# A nanobody against a Bacillales histidine phosphatase family protein

The starting design was a 126-residue nanobody (VHH), set against a histidine phosphatase family protein from Bacillales mainly through its CDR2 and CDR3 loops.

Target sequence: MSENDLIVVSPTRRTLQTAFIWSNDIQCEKIISPMVSPRLFPQKTEGHTLPCDEIMGIEKIGNEFSTFILDQHSPTDLWTKGINTMPDQEFRILVERLLSCCKQRSKDKVYIVSHDGTITSYRQLISNLSFSREDFLIEGGWVNVQY

Starting nanobody: EVQLVESGGGLVQPGGSLRLSCAASGRTFDISSMAWFRQAPGQEREFVAGILINLGAPLYADSVRGRFTNSRDNSKNTLYLQMNSLRAEDTAVYYCAADTDSRGVNVYNPSFLSYWGQGTLVTVSS

Folding the sequences together gives this model.
């Protein structure tokens, strides 16, 4: 991880703490975006978010993670509603938006610090392959994708 | 470019009120965030209040929450800071800051704010 890389992190305490630790000595750009917040996989129209996966309020994030930038291009309501049960077609539009914005930043690599369901959802969209819960990464795992 | 001019500072007794103004001019349609910082002698510049234009949320430091109100007049490109129940520890030079970065916003860390006003002195004293 170098200064010309980008971190995109989910606005939950767990993922923010992970991104902070991983980037501790790196002066890379760090963006907090609800577009990578928790998402059910396989997709359901209703579901429950675990307390540890609740989206932190913007004011609390800003005070505790002051070296991170809040994504201003995400729809405002995602900071409270998230993407957990967002319909697949709407979610595809958000993913394309996020990936396009990342390309415009001309960074070497983009690191998405997120959740199992969200990561798998992104992988499925980028690769155009069908995934299942068996494709979830192990805890602390990573995967490299081309987009 | 964006230019910022603060006004409204002065001398006030403890418990009193002041209203600061920050007039923005230049490329104001590009502004993505605005904030108030303050600096007492020998101290680091401290976040006071901010507003994220697209997210619409006013933000406050814990030390001023409930006493200060941050607001913006879109038609005049002016940011206001209404300061009530003033205390001696509120004595400082108050700075208006703004940024135009369309990618993301951070009003808490002064290194993310590109434009700064000259400051206006607020003195809270008997």
């Amino acid at each position: 991880m170098s200064e010309n890389d980008l971190i995109v992190v989910s606005p939950t305490r767990r993922t923010l703490q992970t991104a902070f630790i991983w980037s501790n000595d790196i002066q890379c750009e760090k963006i907090i975006s609800p577009m990578v917040s928790p998402r059910l996989f396989p997709q359901k129209t209703e579901g429950h978010t675990l307390p540890c996966d609740e989206i932190m309020g913007i004011e609390k994030i800003g005070n505790e993670f002051s070296t991170f930038i809040l994504d201003q291009h995400s729809p405002t309501d995602l900071w409270t509603k998230g993407i957990n049960t967002m319909p697949d077609q709407e979610f595809r539009i958000l993913v394309e938006r996020l990936l396009s914005c990342c390309k415009q930043r001309s960074k070497d690599k983009v690191y998405i610090v997120s959740h199992d369901g969200t990561i798998t959802s992104y992988r499925q969209l980028i690769s155009n392959l069908s995934f299942s819960r068996e494709d979830f990464l192990i805890e602390g795992g990573w995967v490299n994708v081309q987009y | 470019e964006v230019q910022l001019v603060e006004s409204g500072g002065g001398l006030v007794q403890p418990g009193g009120s002041l209203r600061l103004s920050c007039a923005a001019s230049g490329r104001t349609f590009d502004i993505s965030s605005m904030a108030w910082f303050r600096q007492a002698p020998g101290q680091e510049r401290e976040f006071v209040a901010g507003i994220l234009i697209n997210l619409g949320a006013p933000l406050y430091a814990d030390s001023v929450r409930g006493r200060f109100t941050n607001s913006r007049d879109n038609s005049k490109n002016t940011l206001y800071l209404q300061m009530n129940s003033l205390r001696a520890e509120d004595t400082a030079v108050y700075y208006c800051a703004a940024d135009t970065d369309s990618r993301g916003v951070n009003v808490y860390n002064p290194s993310f704010l590109s434009y700064w006003g000259q400051g206006t002195l607020v003195t809270v004293s008997s």

Residues are numbered sequentially along each chain, not by an antibody scheme. CDR3 lay along the target's short Ile69–Asp71 strand and its flanking loops, hydrogen bonding to the backbone and to Gln72. CDR2 also reached Gln72, while the binder's Leu59, Tyr60 and Arg65 met Glu59 on a neighbouring target helix.

All structures and binding effects were evaluated by computer modelling, not measured. Each mutant was made from the current lead, initially the starting design, and compared with it.

## CDR2 and the rim around target Gln72

The first mutant was L52D/R103N. Leu52, in CDR2, grazed target Ile58 and Leu70. Arg103, in CDR3, formed a salt bridge with target Glu29 but also lay against the like-charged Arg105. Predicted affinity fell sharply, and the mutant could not be placed reliably on the target. A carboxylate beside hydrophobic residues may have been costly, as may the lost salt bridge, but the replacements were not tested separately.

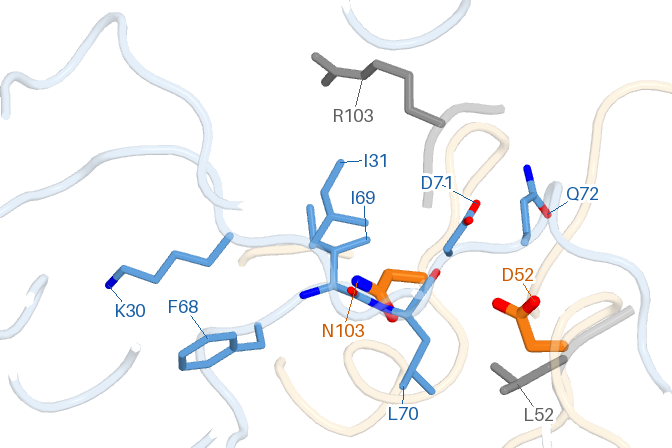
L52D/R103N laid onto the earlier pose near target Phe68–Gln72, with old side chains gray, new ones orange and target residues blue. These views use one predicted model apiece and draw its polar contacts as dashes; the description keeps to bonds found in a majority of the models.

P58I replaced a CDR2 proline that had no consistent target contact. Predicted binding strength was far higher, and this mutant became the current lead. The new isoleucine only brushed target Glu59, although the binder's Leu55 now rested against Gln72. So little direct contact suggested an indirect effect: removing proline's backbone restraint may have let CDR2 settle better.

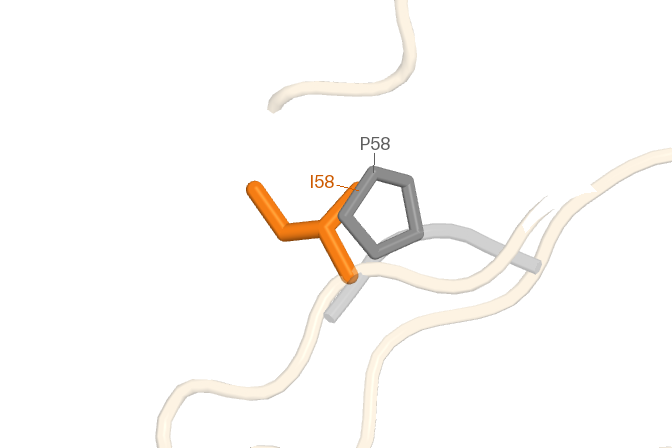
Close-up of P58I, with no target residue near enough to be drawn.

N54R/R103P altered both loops. Asn54 now only skimmed target Gln72, while Arg103 touched target Arg105 and made a backbone hydrogen bond with it, despite their like charges. The modelled complex was more stable, and both replacements were carried forward. Arg54 lay along target Gln72 and His73, and Pro103 kept contact with Arg105 without the repulsion. The binder's Leu55 gained target Ile58, though some contacts elsewhere lapsed. Charge relief, a stiffer CDR3 or the longer reach of Arg54 could each have contributed.

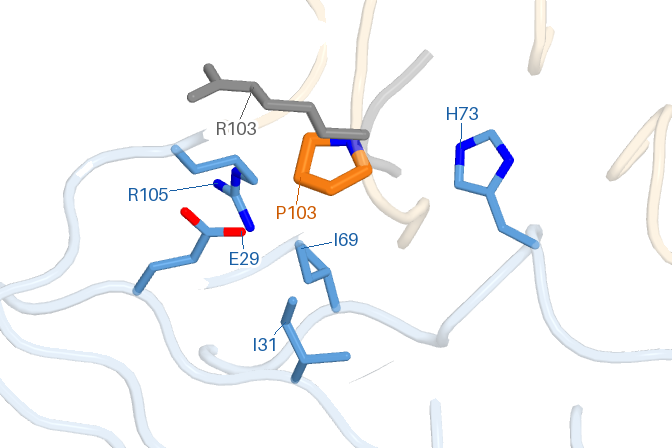
R103P beside target Glu29, Ile31, Ile69, His73 and Arg105.

S32L enlarged a CDR1 serine that just reached target Gln72. Predicted binding went down relative to the current lead. Leucine made fuller contact with Gln72, but the binder's Arg54 and Ser102 lost their contacts with His73. A wholly nonpolar side chain may have been a poor partner for the glutamine amide.

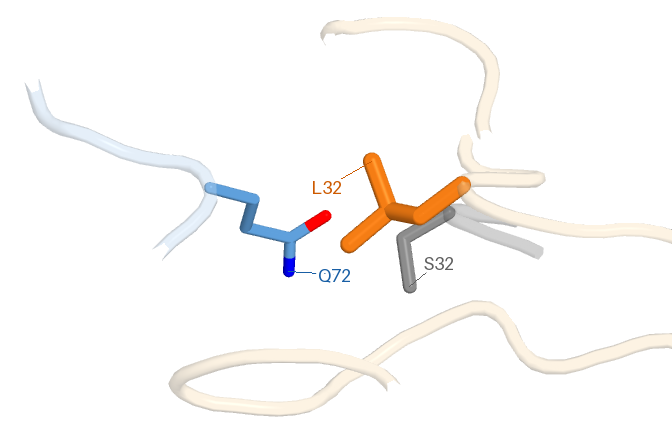
S32L beside target Gln72.

## CDR3 along the target strand

In V105P/Y108F, the binder's Val105 had shared a backbone-to-backbone hydrogen bond with target Leu70, and Tyr108 had leaned on the helix at Gly62 and Asn63. The pair appeared to compromise predicted binding severely. Phe108 kept those helix contacts and added Glu59, but Pro105 lost the Leu70 bond and merely grazed Gln72. The binder's Ser102 also lost its hydrogen bonds to Gln72 and His73. Proline has no amide hydrogen and fits strand pairing poorly, making it the likelier cause, though it was not isolated.

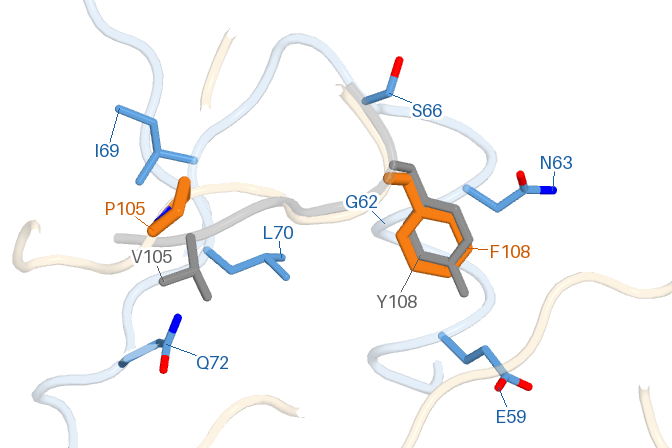
V105P/Y108F with target Glu59, Gly62, Asn63, Leu70 and Gln72.

N106D/F112T came further along CDR3. Asn106 hydrogen bonded to the backbone of target Gly62 and Phe68, and Phe112 covered Thr67 and Ile69. In the model, this mutant performed far worse than the current lead and found no dependable binding position. Aspartate cannot donate side-chain hydrogen bonds to backbone carbonyls as asparagine can, and threonine offers much less hydrophobic surface than phenylalanine. Either loss might have been responsible.

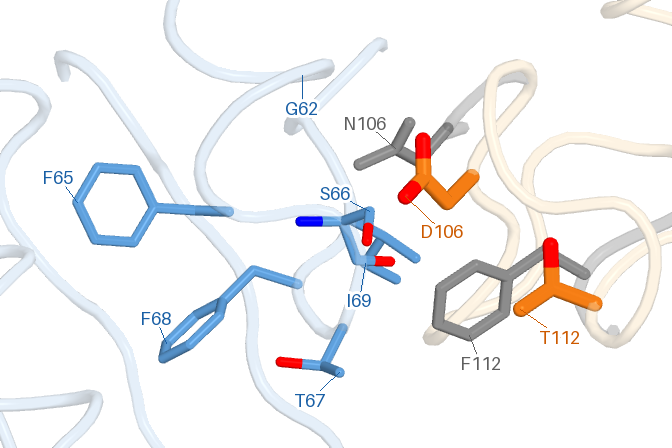
N106D/F112T laid onto the earlier pose near target Gly62 and Phe65–Ile69.

## The surface between target Ile31 and Arg105

G104M/Y108E added a side chain at Gly104, which lightly touched target Ile69, Leu70 and Gln72, and replaced the tyrosine lying against Gly62 and Asn63. Predicted affinity stayed about level, and the current lead was retained. Met104 reached target Ile31 and Ile69, while Glu108 touched Ser66 instead of the helix. The binder's Arg65 lost its salt bridge to Glu59. Gains and losses may have cancelled, or neither replacement may have mattered much.

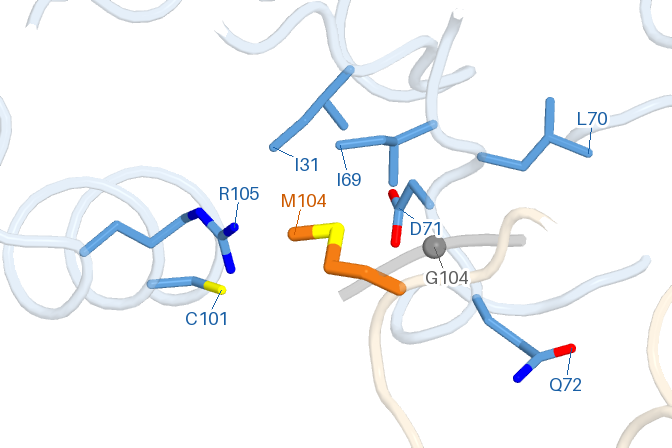
G104M with target Ile31, Ile69, Cys101 and Arg105.

G104F placed an aromatic ring at the same lightly touching glycine. Binding strength was predicted to be higher, making this the current lead. Phe104 nestled among target Ile31, Ile69, Asp71, Cys101 and Arg105, probably burying a largely nonpolar patch that glycine had left uncovered. The binder's Ser32 gained a hydrogen bond to Gln72, and its Ile58 a backbone hydrogen bond to Glu59. The Arg65 salt bridge and the His73 contacts of Arg54 and Ser102 disappeared, suggesting that they were dispensable.

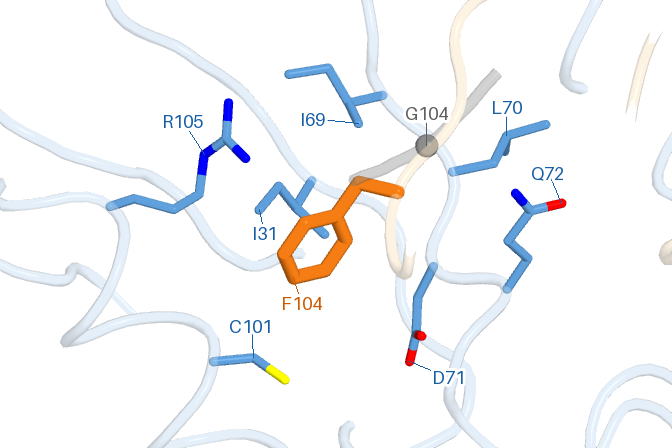
G104F with target Ile31, Ile69, Asp71, Cys101 and Arg105.

A57V/V105I enlarged two binder residues. Ala57, in CDR2, touched target Ile58 and Glu59, while Val105 paired with the Leu70 backbone and contacted Leu70 and Gln72. The modelled complex was about equally stable, so neither replacement was kept. Val57 met the same partners, and Ile105 preserved the backbone bond but lost the close packing with Leu70. Phe104 reached target Leu98, while the binder's Ile58 lost its bond to Glu59. The extra bulk apparently brought no net benefit.

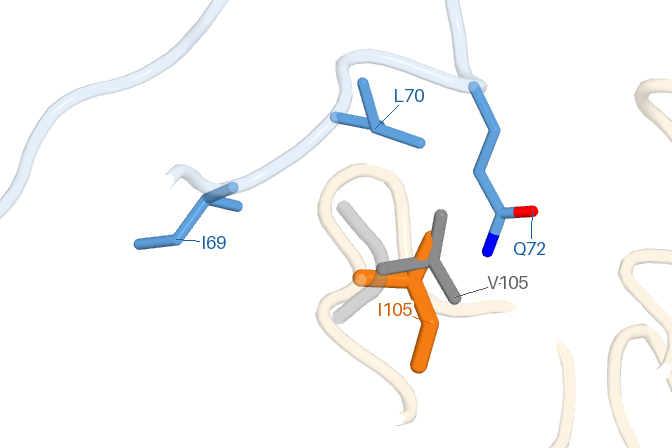
V105I, from the double mutant, beside target Ile69, Leu70 and Gln72.

F104Y added a hydroxyl to the ring seated among target Ile31, Ile69, Asp71, Cys101 and Arg105. Predicted binding dropped far below that of the current lead. Tyr104 kept most of these neighbours but lost Cys101, and the binder's Asn106 lost contact with Ile69. The contact changes were modest for so large an effect. Plausibly, the patch had neither room nor a hydrogen-bonding partner for the hydroxyl.

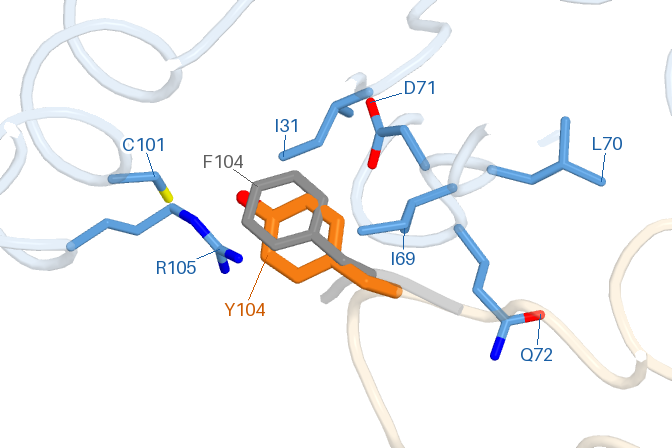
F104Y with target Ile31, Ile69, Asp71, Cys101 and Arg105.

F104Y/N106P combined that ring replacement with a proline at Asn106, which in the current lead bonded to the backbone of target Ser66 and Phe68 and touched Ile69. Modelling indicated that binding was badly compromised, and no trustworthy placement emerged. Proline removed the side-chain amide, but tyrosine alone had already caused a large predicted loss, so the proline's share could not be judged.

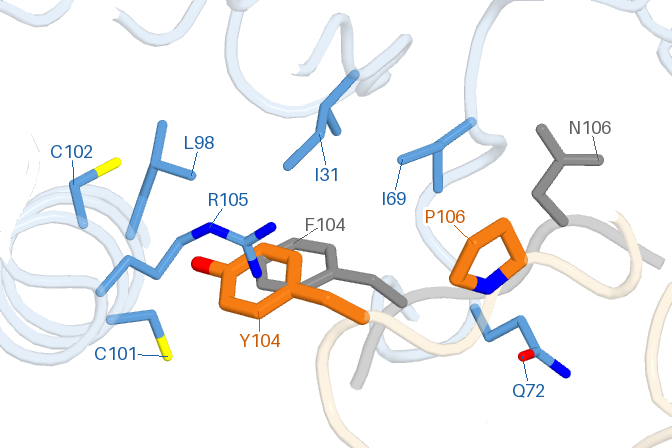
F104Y/N106P with target Ile31, Ile69, Leu98, Cys101 and Arg105.

V105I was then made alone, at the valine that paired with target Leu70 and touched Gln72. This mutant was predicted to perform on par with the current lead and was not adopted. Isoleucine again kept the backbone bond and the Gln72 contact while giving up packing against Leu70. Both residues are beta-branched and suit extended backbones, so the pairing probably mattered more than the exact side chain.

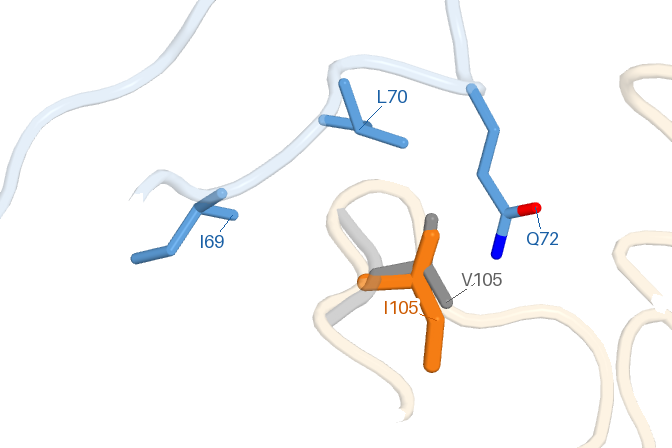
V105I beside target Ile69, Leu70 and Gln72.

## Around target Gln72 and the Glu59 helix

S32D put a charge on the CDR1 serine, which by now hydrogen bonded to target Gln72. Computed affinity stayed roughly level, leaving the current lead in place. Aspartate also bonded to Gln72. Either side chain can accept a hydrogen bond from a glutamine amide, which probably made them interchangeable.

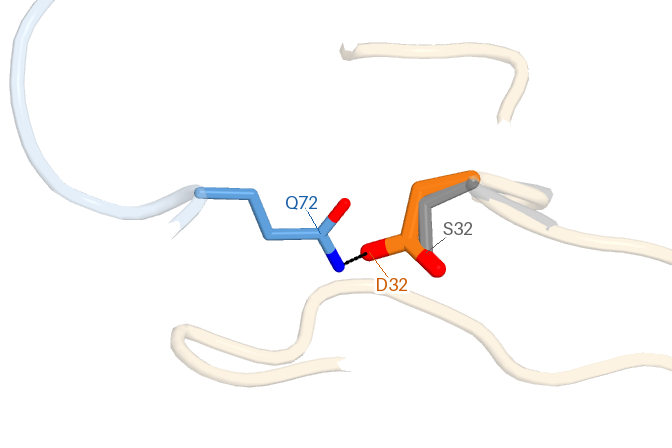
S32D beside target Gln72.

A57V on its own enlarged the alanine facing target Ile58 and Glu59. Predicted binding strength seemed level with the current lead, and alanine was kept. Valine touched the same residues, while the binder's Ile58 again lost its backbone bond to Glu59. Any benefit of the added carbons may have been offset by that loss.

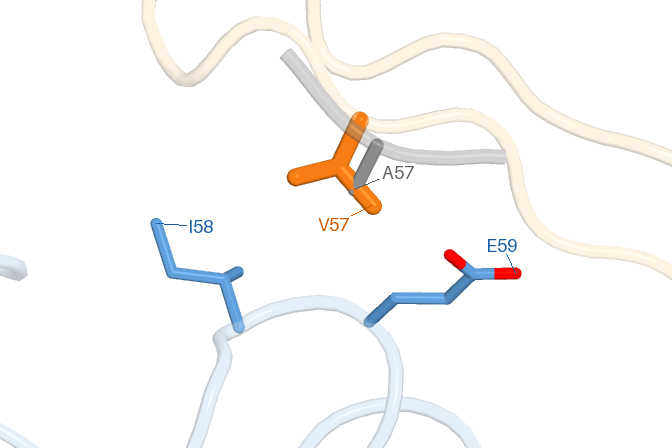
A57V beside target Ile58 and Glu59.

S33T added a methyl group to a CDR1 serine with no persistent target contact. The complex was predicted to be about as stable as before, and the replacement was dropped. Threonine only brushed target Gln72, probably too lightly to matter.

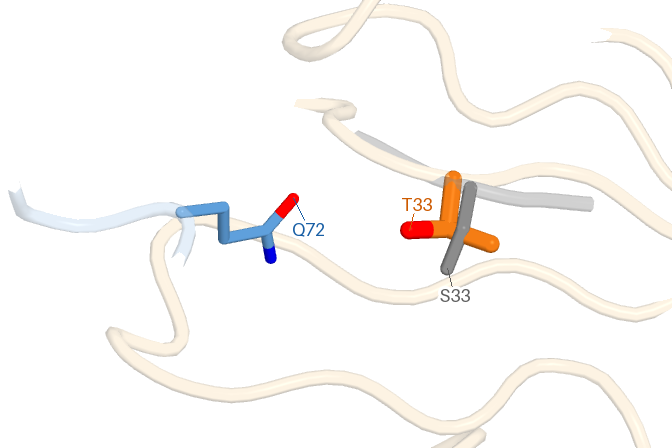
S33T beside target Gln72.

S102D/F104L changed Ser102, which made a backbone hydrogen bond with target Gln72, and Phe104, which covered the patch around Ile31 and Cys101. Predicted binding went far down, and the model gave no reliable arrangement of the complex. Leucine may have fitted less well than the flat ring, but even glycine had supported a bound pose. The new charge near target Asp71 was therefore also suspect, and neither replacement was isolated.

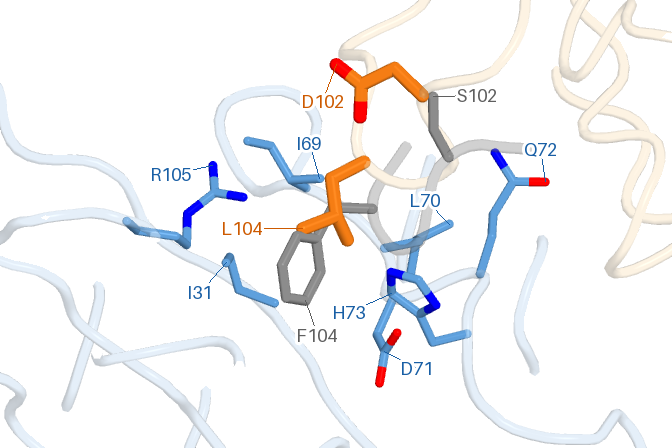
S102D/F104L with target Ile31, Ile69–His73 and Arg105.

S32Y/Y108Q replaced the serine bonded to target Gln72 and the tyrosine that now bonded to the Gly62 backbone and touched Gly62 and Ser66. The pair appeared neutral for predicted binding and was not kept. Tyr32 lay against Gln72, and the binder's Asp99 gained a hydrogen bond to that glutamine. Gln108 preserved the Gly62 bond and the Ser66 contact. This suggested that position 108 did not require a ring, and that bulk alone did not explain the earlier result with Leu32.

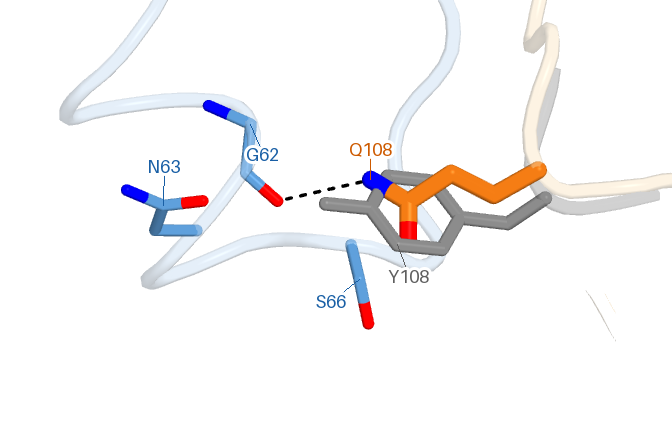
Y108Q beside target Gly62, Asn63 and Ser66.

## The interface as a whole

The best design carried N54R/P58I/R103P/G104F. It was predicted to bind far better than the starting nanobody, with a confidently modelled interface.

Final nanobody: EVQLVESGGGLVQPGGSLRLSCAASGRTFDISSMAWFRQAPGQEREFVAGILIRLGAILYADSVRGRFTNSRDNSKNTLYLQMNSLRAEDTAVYYCAADTDSPFVNVYNPSFLSYWGQGTLVTVSS

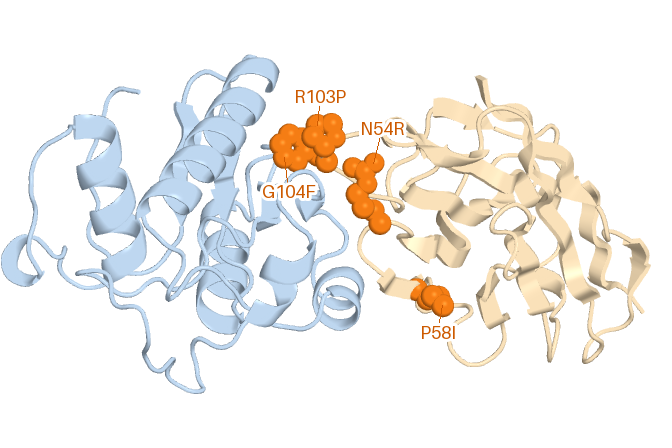
The final complex, with the target pale blue, the binder pale orange and side chains differing from the start as orange spheres.

The predictions favored a CDR3 anchored along the target's Ser66–His73 backbone. Valine or isoleucine at binder position 105 maintained the pairing with Leu70, the amide of Asn106 bonded to Ser66 and Phe68, and Phe112 covered Ile69. Phenylalanine was the preferred residue at 104, filling the patch between target Ile31, Ile69, Cys101 and Arg105. Beside it, Ser102 and Pro103 supplied backbone bonds to the target's Gln72–His73 loop.

In CDR2, the predictions favored isoleucine over proline at 58, with Leu55, Ala57 and Leu59 providing nonpolar contact along the target helix. Arg54, adopted together with Pro103, lay against Gln72. Binder positions 33, 57 and 108 appeared tolerant, and position 32 accepted serine or aspartate.

The clearest replacements to avoid were tyrosine at 104 and, less severely, leucine at 32. Proline at 105 or 106, aspartate at 52, 102 or 106, asparagine at 103, leucine at 104 and threonine at 112 occurred only in double mutants with large predicted losses, so each remained suspect without being shown to be the cause.